# Fitting a helical minibinder to a cupin surface

This site on a bacterial cupin type-2 domain-containing protein poses a problem of mixed chemistry. Its strands and loops present nonpolar methionine, valine, isoleucine and proline side chains among two glutamates, an arginine and exposed backbone. A binder has to cover the nonpolar surface while leaving the polar groups with partners or access to water.

Target sequence: MGYLVLNKLEQHEMTEGVKLRLISGDQMTMAFFHLAPGAVIPEHAHPNEQMGTVLKGSILLTIGGEEKTVAAGIVYRVPSNVPHSGRCLGVSSEVLEIFSPPREDLLQKFKIKKQP

Starting binder, 72 residues: NGLTVAQLARMNLAEIQDAVLAYQRQRREAGGTVEAARDEGLAVLEEADRQTSDPEKKRAYRIVIKQLETFA

A model of the two together, with the target as the first chain:
């Protein structure tokens, strides 16, 4: 239980043009992405189920071979182990993604402790 | 199977990123795995990085290598 101020969380760079802030509890991880214009996330998969939405801007998202431009008002789901990729379009984007189970790989990489 | 060092040498960063995405899609559509496409892309990019002494090209290849390694 508790409240966190997003802008007080550390922002980590994953790759060129892809930054994130992470919050994790016992059952899920929230990732708040900042994507620079043109940033690319190549095709990958993970066992975590993923749901997300665009808070600002727009991205070209491909899930299981189906491509769609996603902007505010659109939500999406990536089932476990389904390949997906993304690209930030012409303006910077802010994207929220939620994973279950928690993204232990990212928590370890960035040395982030789960919320009590 | 259309991603080569010669092709990469003619491309800027944005073009390389597009080519890698297209390659991944083509490999999946042909029945390949995400892991195989990633490993193949890494191999070509690593060879391109070895073959060039151009700092700008090395930077571009290494960005895409990092992308493929990060999103395994």
């Amino acid at each position: 239980m508790g409240y966190l101020v997003l802008n007080k969380l550390e922002q980590h760079e994953m790759t060129e043009g892809v930054k994130l802030r992470l919050i994790s509890g016992d059952q899920m991880t929230m990732a708040f992405f900042h994507l620079a214009p043109g940033a690319v996330i190549p095709e990958h998969a993970h066992p975590n189920e993923q749901m997300g939405t665009v808070l600002k801007g727009s991205i070209l998202l491909t899930i299981g071979g189906e491509e769609k431009t996603v902007a505010a008002g659109i939500v999406y789901r990536v089932p476990s182990n389904v390949p997906h990729s993304g690209r930030c379009l012409g303006v910077s984007s802010e994207v929220l993604e939620i994973f279950s189970p928690p993204r232990e790989d990212l928590l370890q990489k960035f040395k982030i402790k789960k919320q009590p | 199977n259309g991603l080569t060092v010669a092709q990469l040498a003619r491309m800027n960063l944005a073009e390389i990123q597009d080519a890698v995405l297209a390659y991944q899609r083509q490999r999946r559509e042909a029945g390949g795995t995400v892991e195989a496409a990633r490993d193949e892309g890494l191999a070509v990019l690593e060879e391109a990085d070895r073959q060039t002494s151009d700092p700008e090209k090395k930077r571009a290849y290494r960005i895409v290598i990092k992308q493929l390694e990060t999103f395994a």

All structures and binding changes here are a prediction model's estimates for each variant, not measurements. Each variant is built on, and compared with, the best design so far, called the template. Swaps are always in the binder, and the target's residues are marked as such.

## Helices 2 and 4 around the target's proline

The first variant swaps Q to N at position 17, L to I at 21, R to Q at 28 and L to I at 68. In the template, Q17 and L21 rest on target V40, and L68 on target P42. R28 forms a salt bridge with target E43 and touches target P83.

The variant is predicted to bind far worse and has no reliable placement on the target. The lost charge pair may contribute, as may the isoleucines, whose branching near the backbone suits a helix less well than leucine's shape.

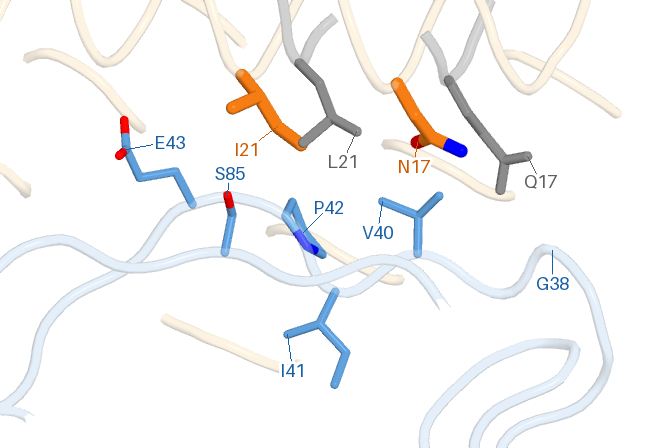
L to I at 21 and Q to N at 17 near target V40 and P42, with old side chains gray, new ones orange and target residues blue. Dashes in these pictures mark polar contacts in a single prediction; the text goes by what most predictions agree on, which may be fewer bonds.

Next come R to H at position 28, I to R at 63, K to T at 66 and F to Y at 71. R28 pairs with target E43, I63 lies against target E16, and K66 grazes target M14 and T15. F71, just beyond helix 4, nestles among target M14, T15, I41, P42 and H44.

Together these swaps are predicted to impair binding severely, leaving the contacts uncertain. Disturbing both a salt bridge and the ring's niche is a plausible cause.

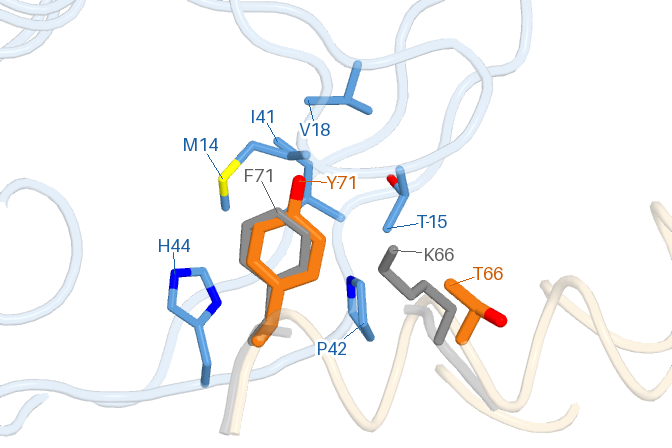
F to Y at 71 and K to T at 66, beside target M14, T15, I41 and H44.

Another variant changes D to L at position 18, Q to M at 24 and F to N at 71. D18 makes a salt bridge with target R87, Q24 hydrogen-bonds to the backbone of target E43, and F71 fills its niche.

Predicted binding falls sharply, and no dependable complex emerges. The chemistry looks mismatched: two polar contacts receive nonpolar side chains, while a largely nonpolar niche receives a small amide.

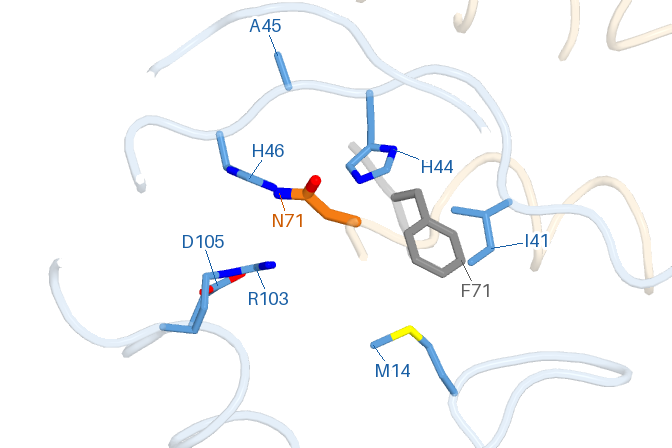
F to N at 71, with target M14, I41 and H44.

## Helix 4 and the tail beside the target's methionine

The swaps now are K to H at position 66 and Q to A at 67. K66 only brushes target M14 and T15, while Q67 lies against target T15 and P42.

This pair is predicted to improve binding, and the variant becomes the template. H66 touches and hydrogen-bonds to target T15, and A67 keeps the contact with target P42. Binder T70 trades its contact with target T15 for a hydrogen bond to the backbone of target M14, while binder Q24 leaves target P42. The small, helix-favoring alanine may let its neighbors settle against the strand, though neither swap is tested alone.

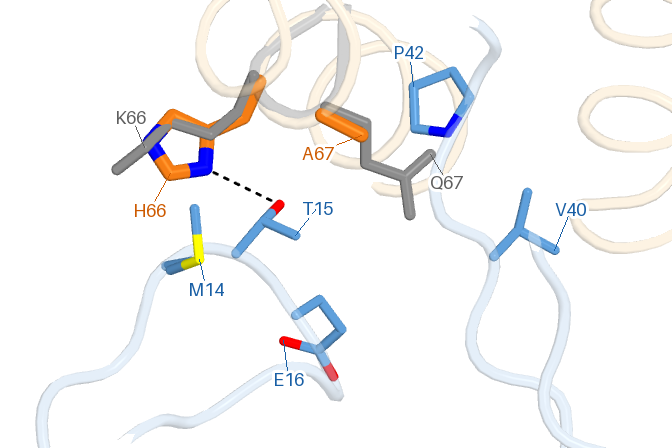
Q to A at 67 and K to H at 66, facing target M14, T15 and P42.

The next variant carries L to M at position 21, I to T at 63 and F to W at 71. L21 touches target V40 and P42, I63 touches target E16, and F71 meets target M14, I41, P42 and H44.

It is predicted to bind worse. M21 keeps target V40, T63 keeps target E16, and W71 extends to target V18 and F33 and hydrogen-bonds to target T15. However, the binder loses its bonds from H66 to target T15 and from T70 to target M14, along with the salt bridge from R59 to target E16. H66 bonds to the backbone of target M14 instead. The larger ring may gain its contacts by displacing helix 4.

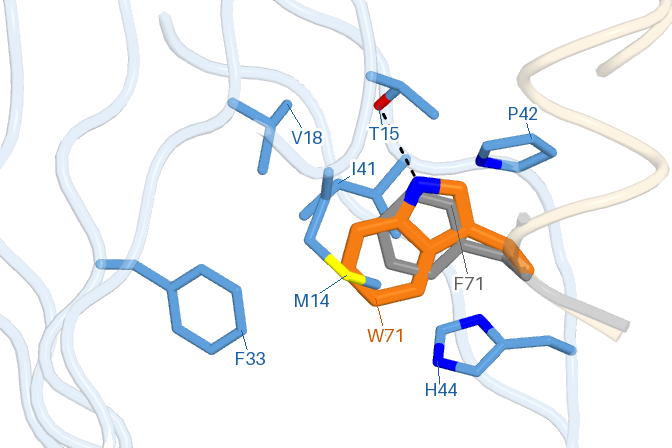
F to W at 71 among target M14, T15, V18, F33 and H44.

R to H at position 59 is then combined with F to Q at 71 and A to K at 72. R59 pairs with target E16, F71 sits by target M14 and I41, and A72 skims target A45.

Much weaker binding is predicted, with no trustworthy arrangement of the chains. Histidine is short and mostly neutral, so it probably cannot keep the salt bridge, and glutamine lacks the ring's broad nonpolar face.

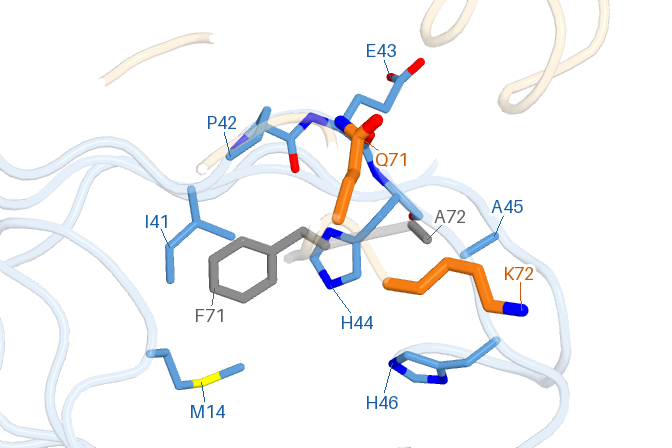
F to Q at 71 and A to K at 72, overlaid on the template's pose near target M14, H44 and A45.

A further variant swaps I to K at position 63, L to Q at 68 and F to L at 71. I63 contacts target E16, while L68 and F71 both touch target P42.

These changes are predicted to impair binding greatly, and the binder's position becomes uncertain. A polar residue at 68 and a smaller one at 71 may leave the target's proline poorly covered.

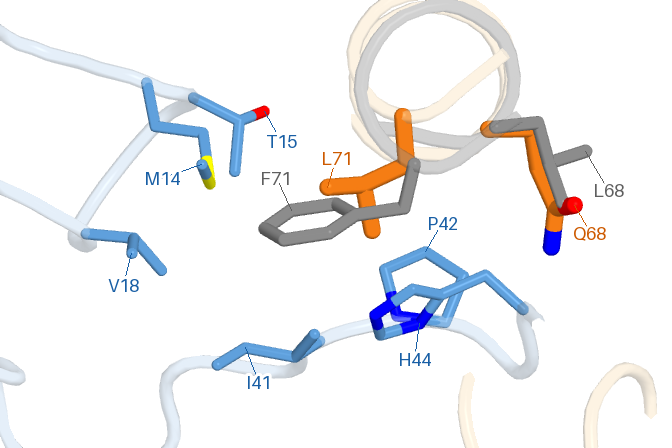
F to L at 71 and L to Q at 68, around target I41, P42 and H44.

The following swaps are D to Y at position 18, V to N at 34, A to L at 67 and F to Y at 71. D18 pairs with target R87, V34 touches target H44 and P83, and A67 and F71 share target P42.

The variant is predicted to bind far worse, without a clear binding geometry. Loss of the salt bridge and crowding at 67 are both candidate causes.

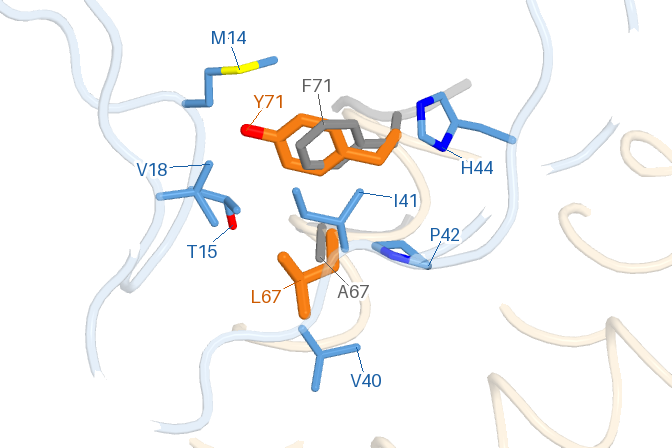
F to Y at 71 and A to L at 67, superimposed on the template's pose beside target M14, T15 and P42.

Next are L to R at position 21, H to A at 66, L to Y at 68 and F to T at 71. L21 covers target V40 and P42, H66 bonds to target T15, and L68 and F71 also lean on target P42.

Predicted binding suffers heavily, and the new contacts cannot be assigned. Alanine cannot supply the side-chain hydrogen bond, and the other swaps probably disrupt the nonpolar cover.

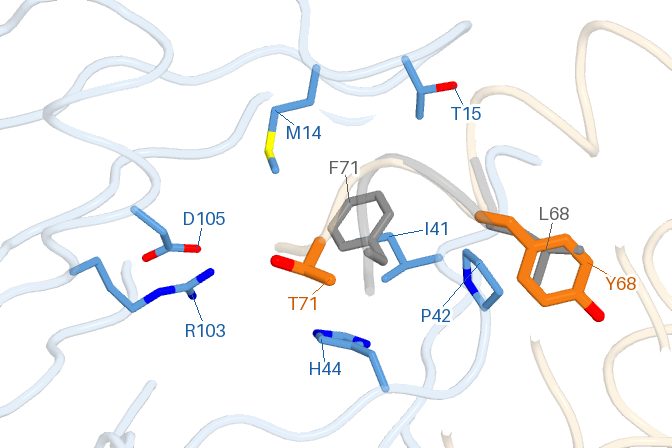
F to T at 71 and L to Y at 68, placed on the template's pose near target M14, P42 and H44.

## Helix 2 and its neighbors along the target's valine strand

One variant brings Q to R at position 17, Y to F at 23 and V to A at 64. Q17 rests on target V40, while Y23 and V64 have no consistent contact with the target.

It is predicted to bind better and becomes the template. R17 keeps target V40 and adds hydrogen bonds to the backbones of target E16 and G38. Target P42 regains binder Q24 and loses binder L21. Arginine's reach and multiple hydrogen-bond donors offer the likeliest explanation, although the other swaps could act through the fold.

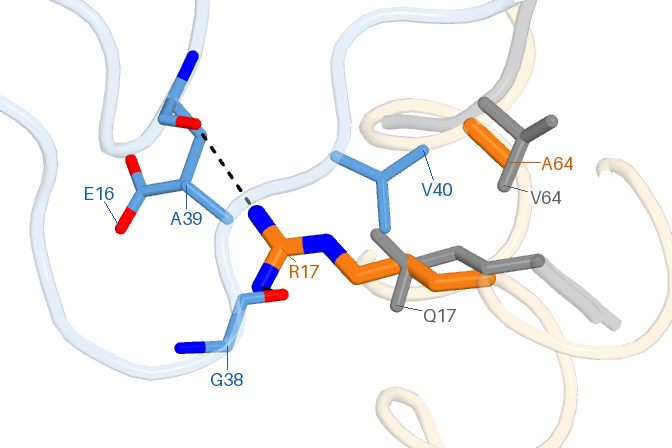
Q to R at 17 and V to A at 64, with target E16, G38 and V40.

D to Y at position 18 is now paired with A to Y at 67. D18 forms the salt bridge to target R87, and A67 sits against target P42.

The pair is predicted to impair binding severely, leaving no credible placement. Tyrosine removes a complementary charge at one position and probably overfills the other.

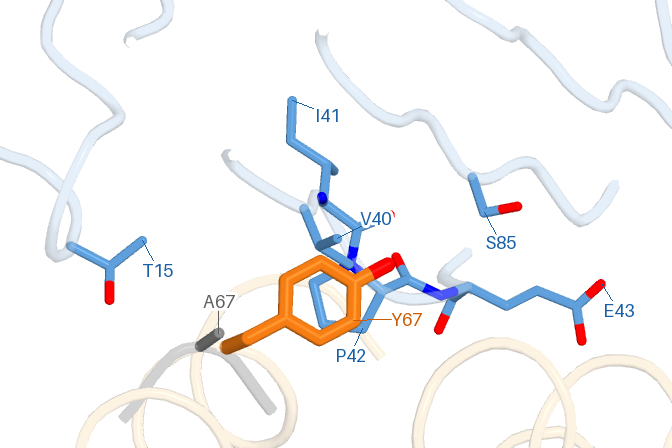
A to Y at 67, overlaid on the template's pose near target T15, V40 and P42.

Along helix 2, a variant changes Q to T at position 24, R to E at 25 and R to E at 28. Q24 and R28 engage the backbone and side chain of target E43, respectively, and R25 just reaches target E67.

Binding is expected to be much poorer, and the modelled complex is unreliable. The new glutamates probably repel the target's own, while threonine may be too short to reach its backbone.

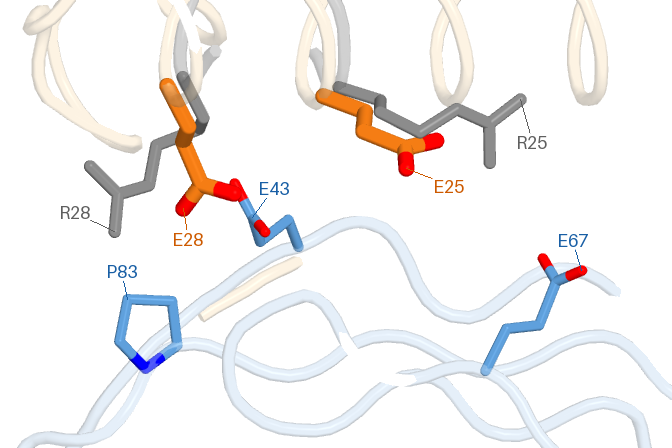
R to E at 28 and at 25, set on the template's pose by target E43, E67 and P83.

The next combination is R to Q at position 17, A to G at 36, A to Q at 67 and F to Y at 71. R17 bonds to target E16 and G38, A36 has no steady target partner, and A67 and F71 touch target P42.

This variant is predicted to bind worse. Q17 retains only target V40. Q67 and Y71 both reach target T15, the tyrosine with a hydrogen bond, but binder H66 and T70 lose their hydrogen bonds to that strand. As with tryptophan, a new bond from position 71 seems not to repay the losses elsewhere.

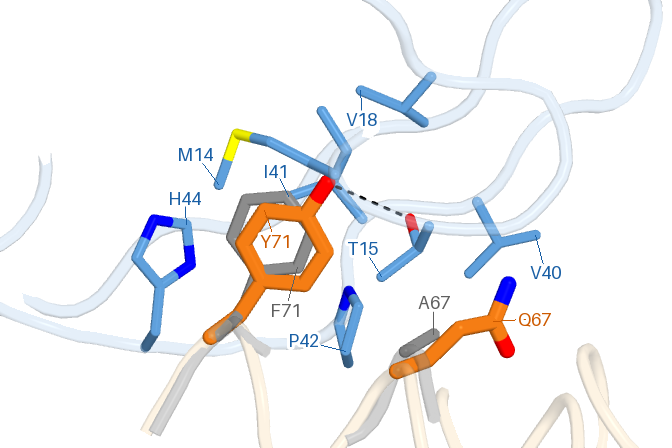
F to Y at 71 and A to Q at 67, beside target M14, T15 and P42.

## Helix 3 and the flanking helices

Another variant swaps Q to D at position 26, A to G at 36, D to E at 39 and G to L at 41. None of the old residues touches the target consistently.

The set is predicted to improve binding and is carried into the template. The new residues make no steady target contacts either, and binder V34 loses target H44, so the contacts do not explain the gain. Leucine and glutamate might stabilize helix 3, although the new glycine would tend to do the opposite.

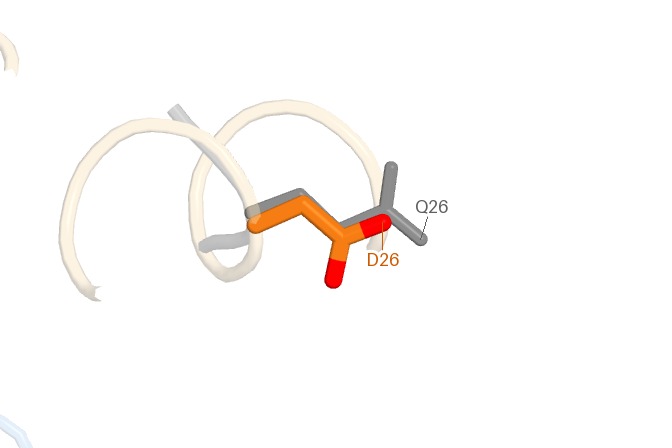
Q to D at 26, with no target residue near enough to draw.

L to Y at position 21 comes next, with A to K at 67. L21 now lies against target V40 and R87, and A67 against target P42.

The variant is predicted to bind far worse, despite several new polar contacts. Y21 leaves target V40 and hydrogen-bonds to target T62 and E67. K67 bonds to target T15 and the backbones of target E16 and V40, and forms a salt bridge with target E16. Meanwhile, binder R17 and R59 lose their bonds to target E16, and binder H66 loses its bond to target T15. The lysine appears to compete for partners that were already satisfied.

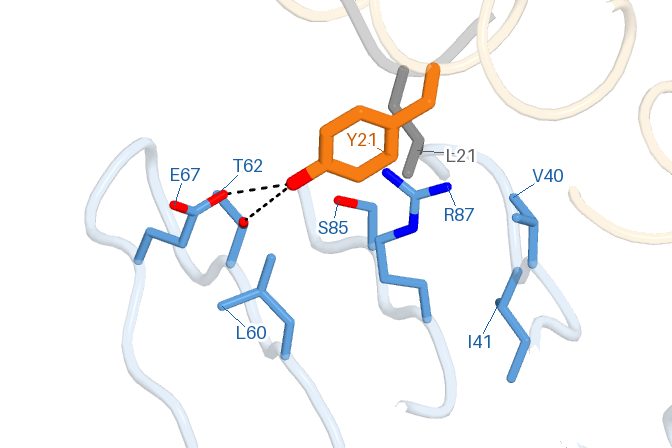
L to Y at 21 among target V40, T62, E67 and R87.

A further pair is R to L at position 28 and L to I at 68. R28 holds the salt bridge with target E43, and L68 touches target P42.

These swaps are predicted to impair binding greatly, with no well-defined complex. The missing charge is a reasonable suspect, but isoleucine's different shape may also matter.

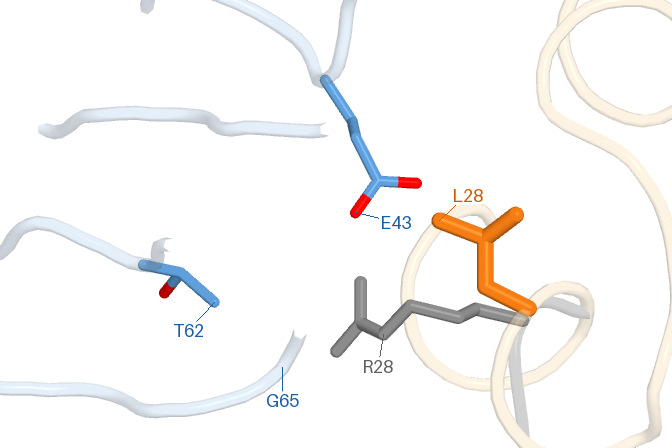
R to L at 28, superimposed on the template's pose near target E43, T62 and G65.

Another set changes Q to F at position 24, V to K at 34, T to Y at 70 and F to W at 71. Q24 and T70 bond to the backbones of target E43 and M14, respectively. V34 touches target E43 and P83, and F71 occupies its niche.

Far weaker binding is predicted, and the placement is doubtful. The larger side chains probably sacrifice both backbone bonds and crowd the interface.

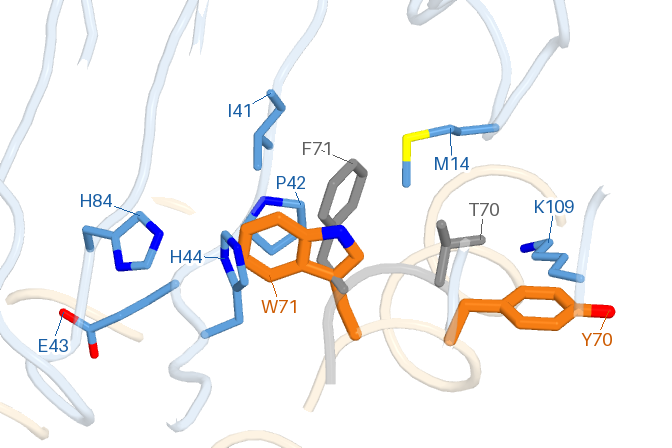
F to W at 71 and T to Y at 70, overlaid on the template's pose beside target M14, H44 and K109.

## The whole interface

The best design is predicted to bind far better than the start. It carries H66 and A67, then R17, F23 and A64, and then D26, G36, E39 and L41.

Its sequence: NGLTVAQLARMNLAEIRDAVLAFQRDRREAGGTVEGAREELLAVLEEADRQTSDPEKKRAYRIAIHALETFA

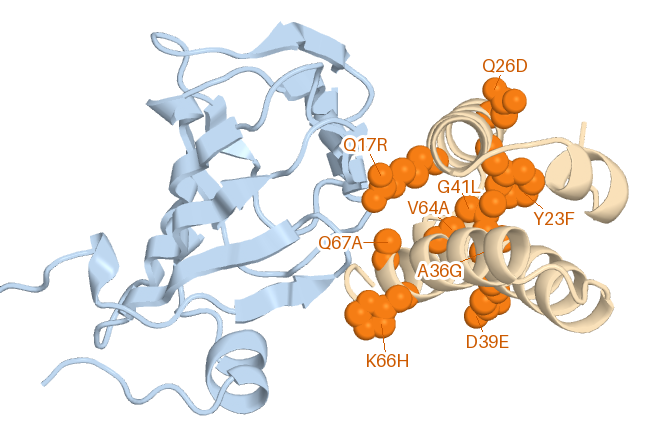
The final complex, with the target pale blue, the binder pale orange and side chains that differ from the start as orange spheres.

Because the swaps come in groups, preferences at single positions are inferences. The predictions favor a nonpolar center: binder F71 among target M14, I41, P42 and H44, binder L21 on target V40, and binder L68 and a small A67 on target P42. Binder V34 and I63 add nonpolar contact at the edges.

Around that center, they favor complementary charges, with binder D18, R28 and R59 facing target R87, E43 and E16, respectively. They also favor side chains that hydrogen-bond to the target's backbone, as binder R17, Q24 and T70 do, and a partner such as binder H66 for target T15.

The predictions argue against bulk at position 67, replacing the phenylalanine at 71, and removing or reversing the paired charges. They also disfavor new contacts that displace established ones.